Client: The target is a peptidase S24-like protein from Paenibacillus, possibly a single domain of it: MGKFFYRVNDDGMSGDYIHDGDLVLISETQYVSPNEISAIASDLDISRILLRRVTTDGSVYILVPSNPEYELESREEILVVGKVIKKVI

The starting binder is a nanobody: QVQLQESGGGLVQPGGSLRLSCAASGTTVSSVSMGWYRQAPGKERELVASILVLGGEIYAESVEGRFTISRDNVKNTLYLQMNSLKPEDTAMYYCRDYGSKSWGQGTQVTVSS

Computed backbone of the complex, before any changes:
Amino acid sequence: MGKFFYRVNDDGMSGDYIHDGDLVLISETQYVSPNEISAIASDLDISRILLRRVTTDGSVYILVPSNPEYELESREEILVVGKVIKKVI
Amino acid sequence: QVQLQESGGGLVQPGGSLRLSCAASGTTVSSVSMGWYRQAPGKERELVASILVLGGEIYAESVEGRFTISRDNVKNTLYLQMNSLKPEDTAMYYCRDYGSKSWGQGTQVTVSS
């Protein structure tokens, strides 16, 4: 599993100073840790990646944005493609 | 209607501790996901910590290991225990109810020598 750059396409993690248009470095992984920012494939477009913290709450995954204007999402299944390891620009 | 009132802020020296409280009405703190955010002058509001309905906790990297989010269902109050405070923790701290999208008015924390 390698690393790749990703151009952020929403403001969901602006509470971590990550904004639309920023470039981040993502380390490939299928695992989540609740305090890391996970890269999640969209179920509508696998070329689109969503950056969120992810944890379990009972039997579901909760996607937690750090931008308070974005809603928490619950999902029964997720496809994790990586985690953010640094903001490049 | 949900109302949130923060308290417990103040002036503290580096290395000190504070406990913030967020008294809630119109909701039950154990039935909703809630969080703490902070905003320093000239900066965006940033996530500090969240607690989910079943007790899952999330912390920003900058506070992990120093801050603890908790709640008291009897007092219907959300807490943030802040230890080993640093000047960069200086900010207005806000309580957030994710369910109703409500904010409190904020409580100021100032860490200064």

Where do they meet?

Consultant: On a target surface of strands, carrying Arg53, Thr55, Ile62 and Val64, and of loops around Gly15, Asn35, Asp57 and Ser66 to Leu72. The nanobody uses its CDR2 and CDR3 loops and much of its framework. Numbering is sequential along each chain, not an antibody scheme. These structures and outcomes are computed rather than measured, so real binding could differ. Each design carries one replacement in the nanobody and is compared with the reference, the best design so far.

Client: What does Tyr98Leu do in CDR3?

Consultant: It is predicted to be harmful. Tyr98 rests against the target's Leu72, whereas with leucine the nanobody docks differently and this residue only grazes the target's Asp45. Leucine is hydrophobic too, so that property alone seems insufficient here.

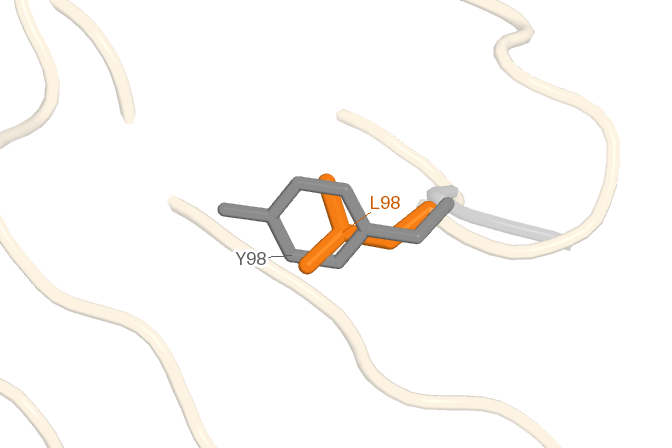
Tyr98Leu, with the old binder overlaid on the new pose, shows the old side chain in gray and the new in orange, while target residues, blue in these close-ups, are too distant to appear. Throughout, dashed lines are the polar contacts of just the one model drawn; the text follows the consensus of the predictions, so the two can differ.

Client: And Gly55Pro, in CDR2?

Consultant: It is predicted to be harmless, with no gain, so the reference stays. Glycine skims the target's Asp57 and proline skims Thr55. The nanobody's Leu52 and Leu54 lose their contacts with Asp57, including a backbone hydrogen bond, at no apparent net cost.

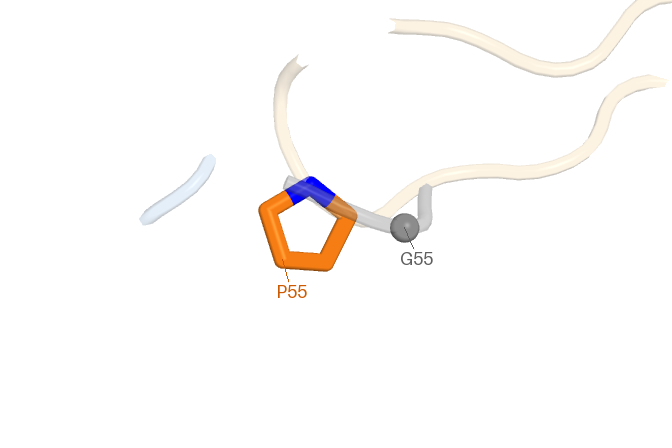
Gly55Pro is shown with no target residue near enough to draw.

Client: What about Arg96Pro, at the base of CDR3?

Consultant: This design underperforms in silico. Arginine lies against the target's Pro68 and hydrogen-bonds to its backbone; proline keeps only the packing. Nearby, the nanobody gains contacts with the target's Val64, Pro65 and Ser66 but loses some with Thr55 and Asp57. Proline restricts the backbone and cannot donate a backbone hydrogen bond, which may suit this position poorly.

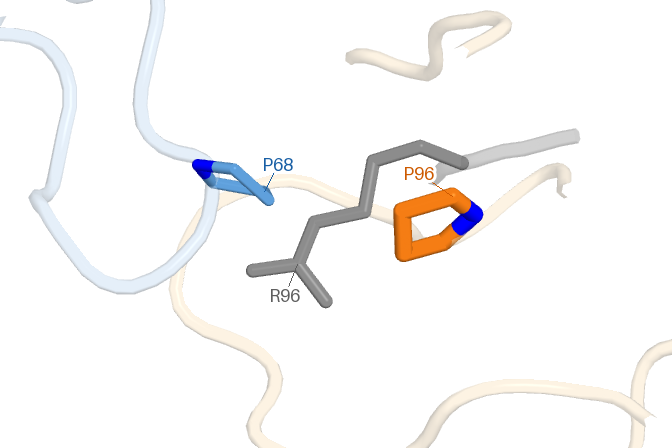
Arg96Pro is shown with the target's Pro68.

Client: How does Tyr98Gln fare?

Consultant: It is expected to be a much weaker binder. The complex can no longer be placed reliably, so there are no new contacts to read. A flexible, polar amide is presumably a poor substitute for a broad ring against the target's Leu72.

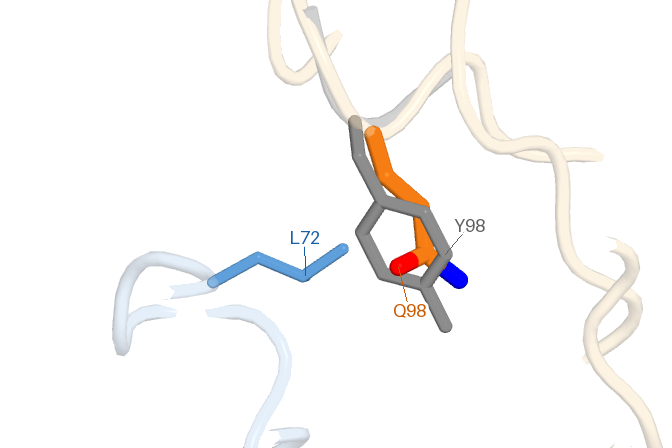
Tyr98Gln is overlaid on the earlier pose beside the target's Leu72.

Client: What happens with Val53Asn, in CDR2?

Consultant: It performs on a par with the reference in silico and is not kept. Either side chain merely brushes the target's Asp57, which may explain the tolerance. The neighboring Leu52 picks up the target's Thr55 and Val64 without evident benefit.

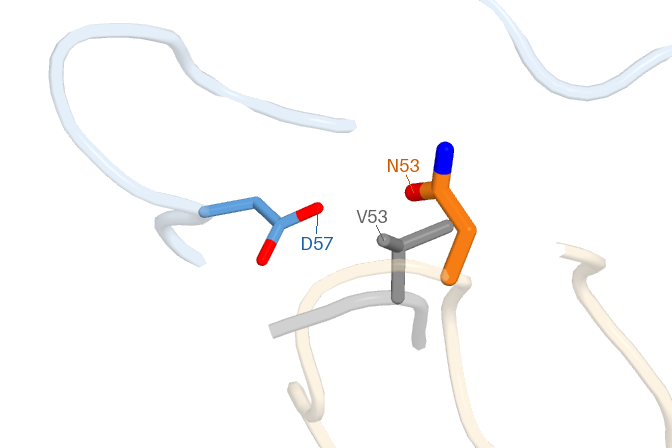
Val53Asn is shown with the target's Asp57.

Client: And Ser50Arg, at the start of CDR2?

Consultant: The result is expected to be a weaker binder. Serine sits just within reach of the target's Val64. With arginine the nanobody adopts another pose, hydrogen-bonding to the backbone of the target's Asp45. A long, charged side chain may not fit the original arrangement.

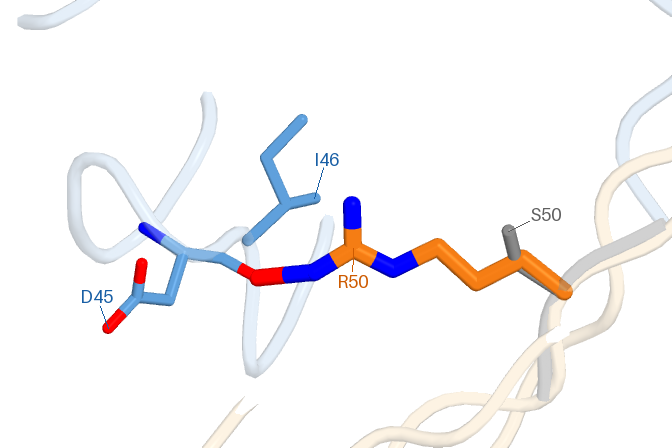
Ser50Arg is shown by the target's Asp45 and Ile46, with the old binder overlaid on the new pose.

Client: What does Lys101Asn do in CDR3?

Consultant: It is predicted to be very harmful. Lysine forms a salt bridge with the target's Glu71, and with asparagine no dependable binding arrangement emerges. Asparagine is shorter and uncharged, so losing that bridge is a likely cause.

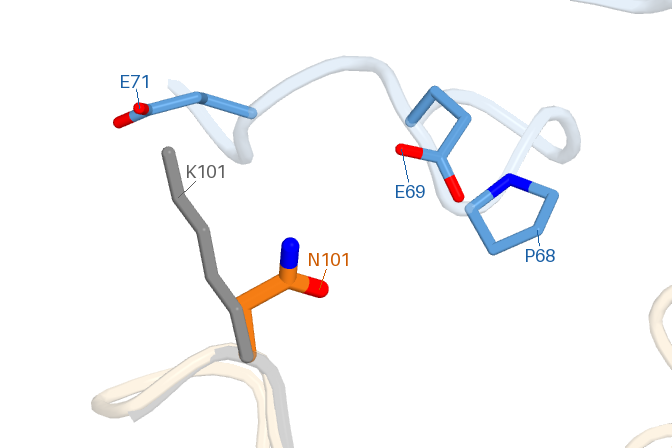
Lys101Asn is overlaid on the earlier pose near the target's Pro68, Glu69 and Glu71.

Client: How about Tyr98Ile?

Consultant: It underperforms badly in silico, leaving the docking uncertain. Isoleucine is branched close to the backbone and lacks tyrosine's reach, flat ring and hydroxyl, so it probably cannot reproduce the fit against the target's Leu72.

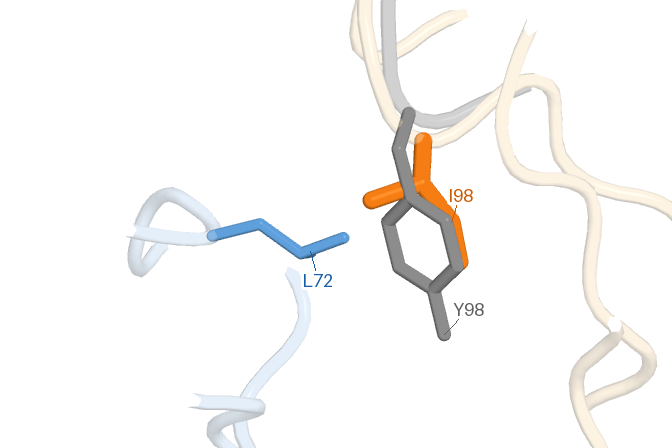
Tyr98Ile is overlaid on the earlier pose next to the target's Leu72.

Client: And Ile58Gly, in CDR2?

Consultant: A far weaker binder is expected. Isoleucine nestles against the target's Arg53, Thr55 and Val64, and with glycine the prediction settles on no trustworthy pose. Removing the side chain probably leaves that strand surface uncovered and loosens the nanobody's backbone.

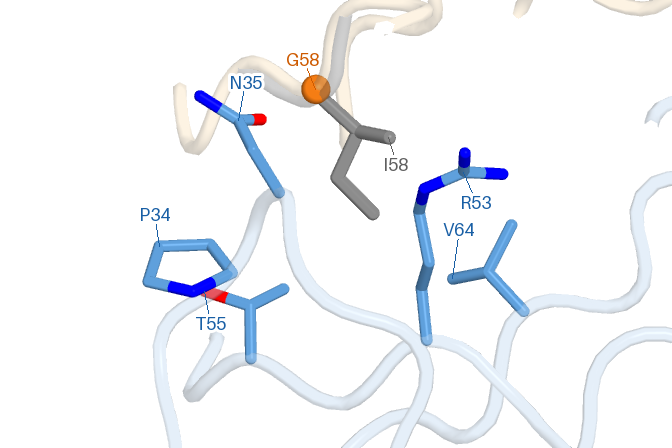
Ile58Gly is overlaid on the earlier pose among the target's Pro34, Asn35, Arg53, Thr55 and Val64.

Client: What does Arg96Val give?

Consultant: It outperforms the reference in silico and takes its place. Valine gives up arginine's hydrogen bond and hardly reaches the target's Pro68. Instead, the nanobody's Tyr98 settles onto Pro68, Tyr37 onto Ser66 and Leu52 onto Val64, while Leu52 leaves Asp57 and Ile58 leaves Thr55. A compact side chain may let the tyrosines close in. Since valine loses the same hydrogen bond as proline, that loss alone does not explain proline's result.

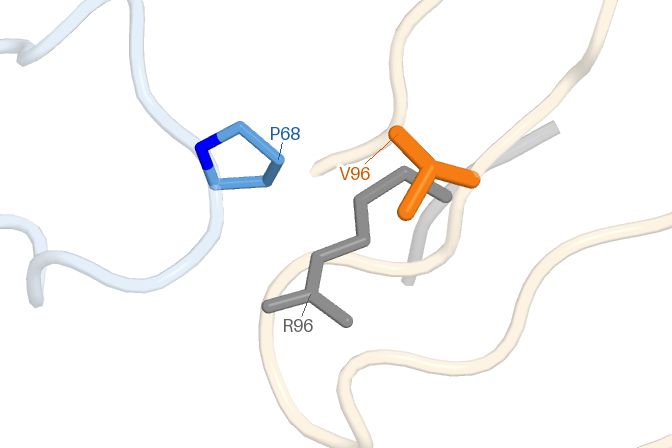
Arg96Val is shown with the target's Pro68.

Client: With Val96 in place, what does Lys101Asn do?

Consultant: Again it is predicted to be very harmful. Here lysine lies along the target's Glu69 as well as pairing with Glu71, and asparagine leaves no credible pose. This acidic loop appears to favor a positive partner in both backgrounds.

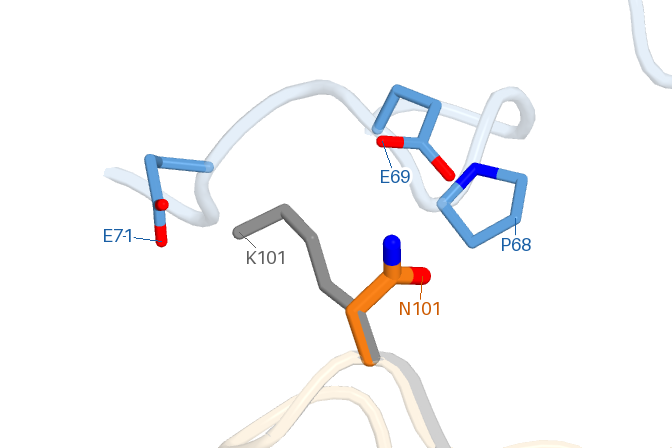
Lys101Asn is overlaid on the reference pose by the target's Pro68, Glu69 and Glu71.

Client: And Gly55Pro alongside Val96?

Consultant: This time it is predicted to be helpful, and the design becomes the reference. Glycine has no consistent target contact, while proline lightly touches the target's Thr55 and Thr56. The nanobody's Leu52 loses Ile62 and Val64, and Leu54 loses its packing against Asp57, so the contacts do not explain the gain. Proline may stiffen CDR2 in a useful shape, though its benefit depends on the background.

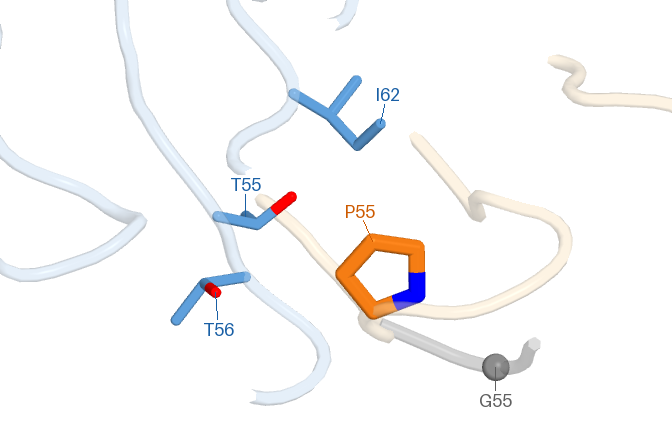
Gly55Pro is shown with the target's Thr55, Thr56 and Ile62, the old binder overlaid on the new pose.

Client: What about Leu52Val, in CDR2?

Consultant: It is expected to be a stronger binder, so it joins Val96 and Pro55 in the reference. Leucine leans on the target's Thr55, whereas valine sits against Ile62 and Val64. The shorter side chain seems to fit this hydrophobic patch better. In this design, the nanobody's Pro55 also rests against the target's Thr55, Thr56 and Asp57.

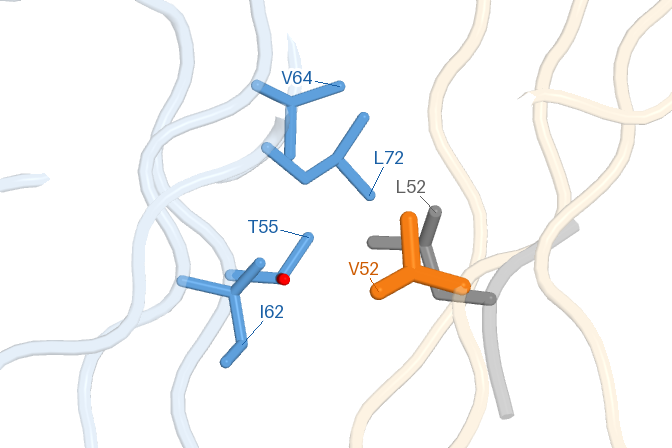
Leu52Val is shown with the target's Thr55, Ile62, Val64 and Leu72.

Client: How does Tyr59Thr, at the end of CDR2, compare?

Consultant: It is predicted to be harmless but no improvement, and tyrosine stays. Both residues hydrogen-bond to the target's Asn35 through their backbone, which probably makes the side chain less important. The nanobody's Glu64 loses its packing against Asn35 with little consequence.

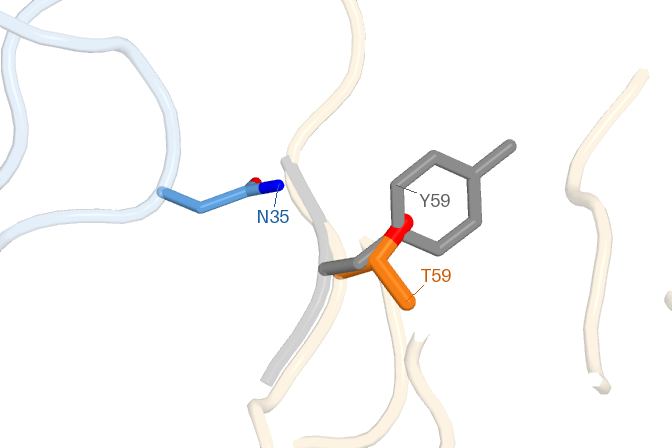
Tyr59Thr is shown with the target's Asn35.

Client: And Ser33Arg, in CDR1?

Consultant: The design underperforms by a wide margin in silico. Serine scarcely meets the target's Leu72; arginine presses against it, but the nanobody's Pro55 comes away from the target's Thr55, Thr56 and Asp57. The added bulk and charge beside a hydrophobic residue may disturb how CDR2 sits.

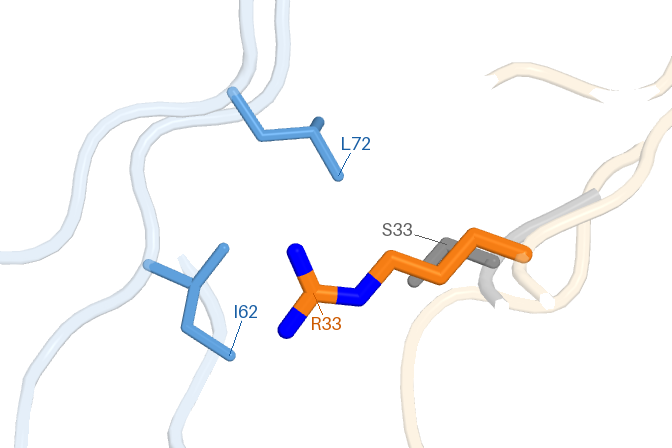
Ser33Arg is shown with the target's Ile62 and Leu72.

Client: What happens with Val52Asp?

Consultant: It is expected to be a weaker binder. Aspartate abandons the target's Ile62 and Val64 to touch and hydrogen-bond with Thr55. The nanobody's Pro55 loses its hold on Thr55 through Asp57, while Leu54 moves onto the target's Thr56, Asp57 and Val60. A charged group likely suits the hydrophobic patch poorly, and the new contacts do not compensate.

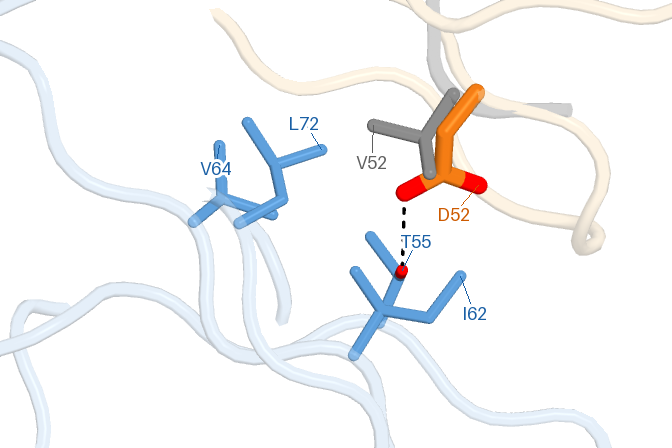
Val52Asp is shown with the target's Thr55, Ile62, Val64 and Leu72.

Client: What about Tyr98Phe?

Consultant: It is predicted to be very harmful. Tyrosine spans the target's Pro68 and Leu72, but phenylalanine retains only Leu72, and the nanobody's Pro55 again loses its target contacts. Only the hydroxyl is missing, so it may help position the ring, although no hydrogen bond from it to the target appears to account for so large an effect.

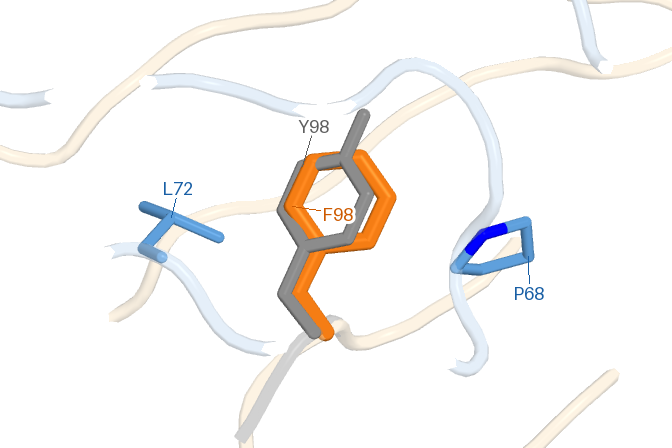
Tyr98Phe is shown with the target's Pro68 and Leu72.

Client: And Ile58Met?

Consultant: It is expected to bind about as well as the reference, which keeps isoleucine. Methionine preserves the contacts with the target's Arg53, Thr55 and Val64 and extends to Pro34 and Val54. Considering glycine too, hydrophobic bulk seems necessary here, but extra reach adds no clear advantage.

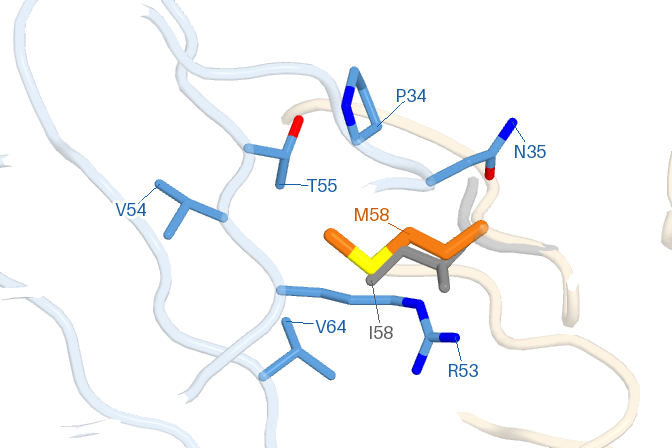
Ile58Met is shown with the target's Pro34, Asn35, Arg53, Val54, Thr55 and Val64.

Client: What does Lys101Phe do?

Consultant: In silico it underperforms severely, and the nanobody has no reliable placement. Phenylalanine offers bulk but cannot replace lysine's salt bridge to the target's Glu71, next to the equally acidic Glu69. Like asparagine, it points to charge as the missing ingredient.

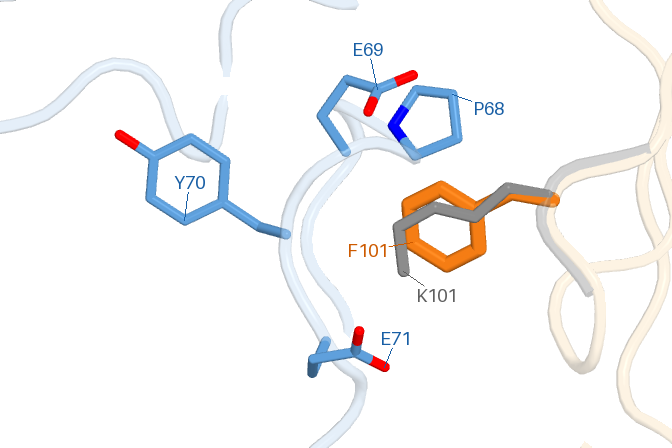
Lys101Phe is overlaid on the reference pose near the target's Pro68, Glu69, Tyr70 and Glu71.

Client: Which design comes out best overall?

Consultant: The one combining Arg96Val, Gly55Pro and Leu52Val. It is expected to be a much stronger binder than the start, and its interface is predicted with confidence.

Its sequence is: QVQLQESGGGLVQPGGSLRLSCAASGTTVSSVSMGWYRQAPGKERELVASIVVLPGEIYAESVEGRFTISRDNVKNTLYLQMNSLKPEDTAMYYCVDYGSKSWGQGTQVTVSS

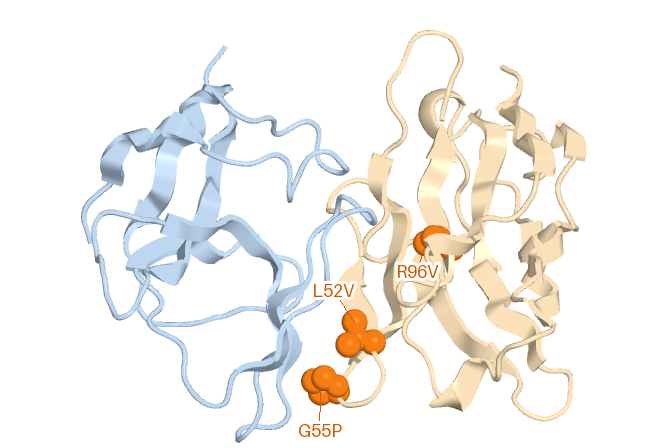
The whole final complex has the target in pale blue and the binder in pale orange, with side chains that differ from the start as orange spheres.

Client: So what does this target want from a binder?

Consultant: Facing the target's loop from Pro68 to Leu72, the predictions favor tyrosine at nanobody position 98, where even phenylalanine falls short, and lysine at 101 to pair with Glu71. A compact valine at 96 appears to leave the tyrosine room. Against the target's strands they favor a small hydrophobic residue at 52 for Ile62 and Val64, isoleucine or methionine at 58, and proline at 55 once Val96 is present. The nanobody's positions 53 and 59 tolerate the polar replacements tried.

The framework also contributes, though no replacement tests it. The nanobody's Tyr37 and Trp103 flank the target's Pro68, Leu47 pairs its backbone with Gly15, Glu46 lies against Tyr17, and Glu44 and Glu64 hydrogen-bond to His19 and Asn35, respectively.

The predictions disfavor arginine in place of the nanobody's serines at 33 and 50, aspartate at 52, glycine at 58, proline at 96 and an uncharged residue at 101. They reward a close overall fit more than an added contact that unsettles its neighbors.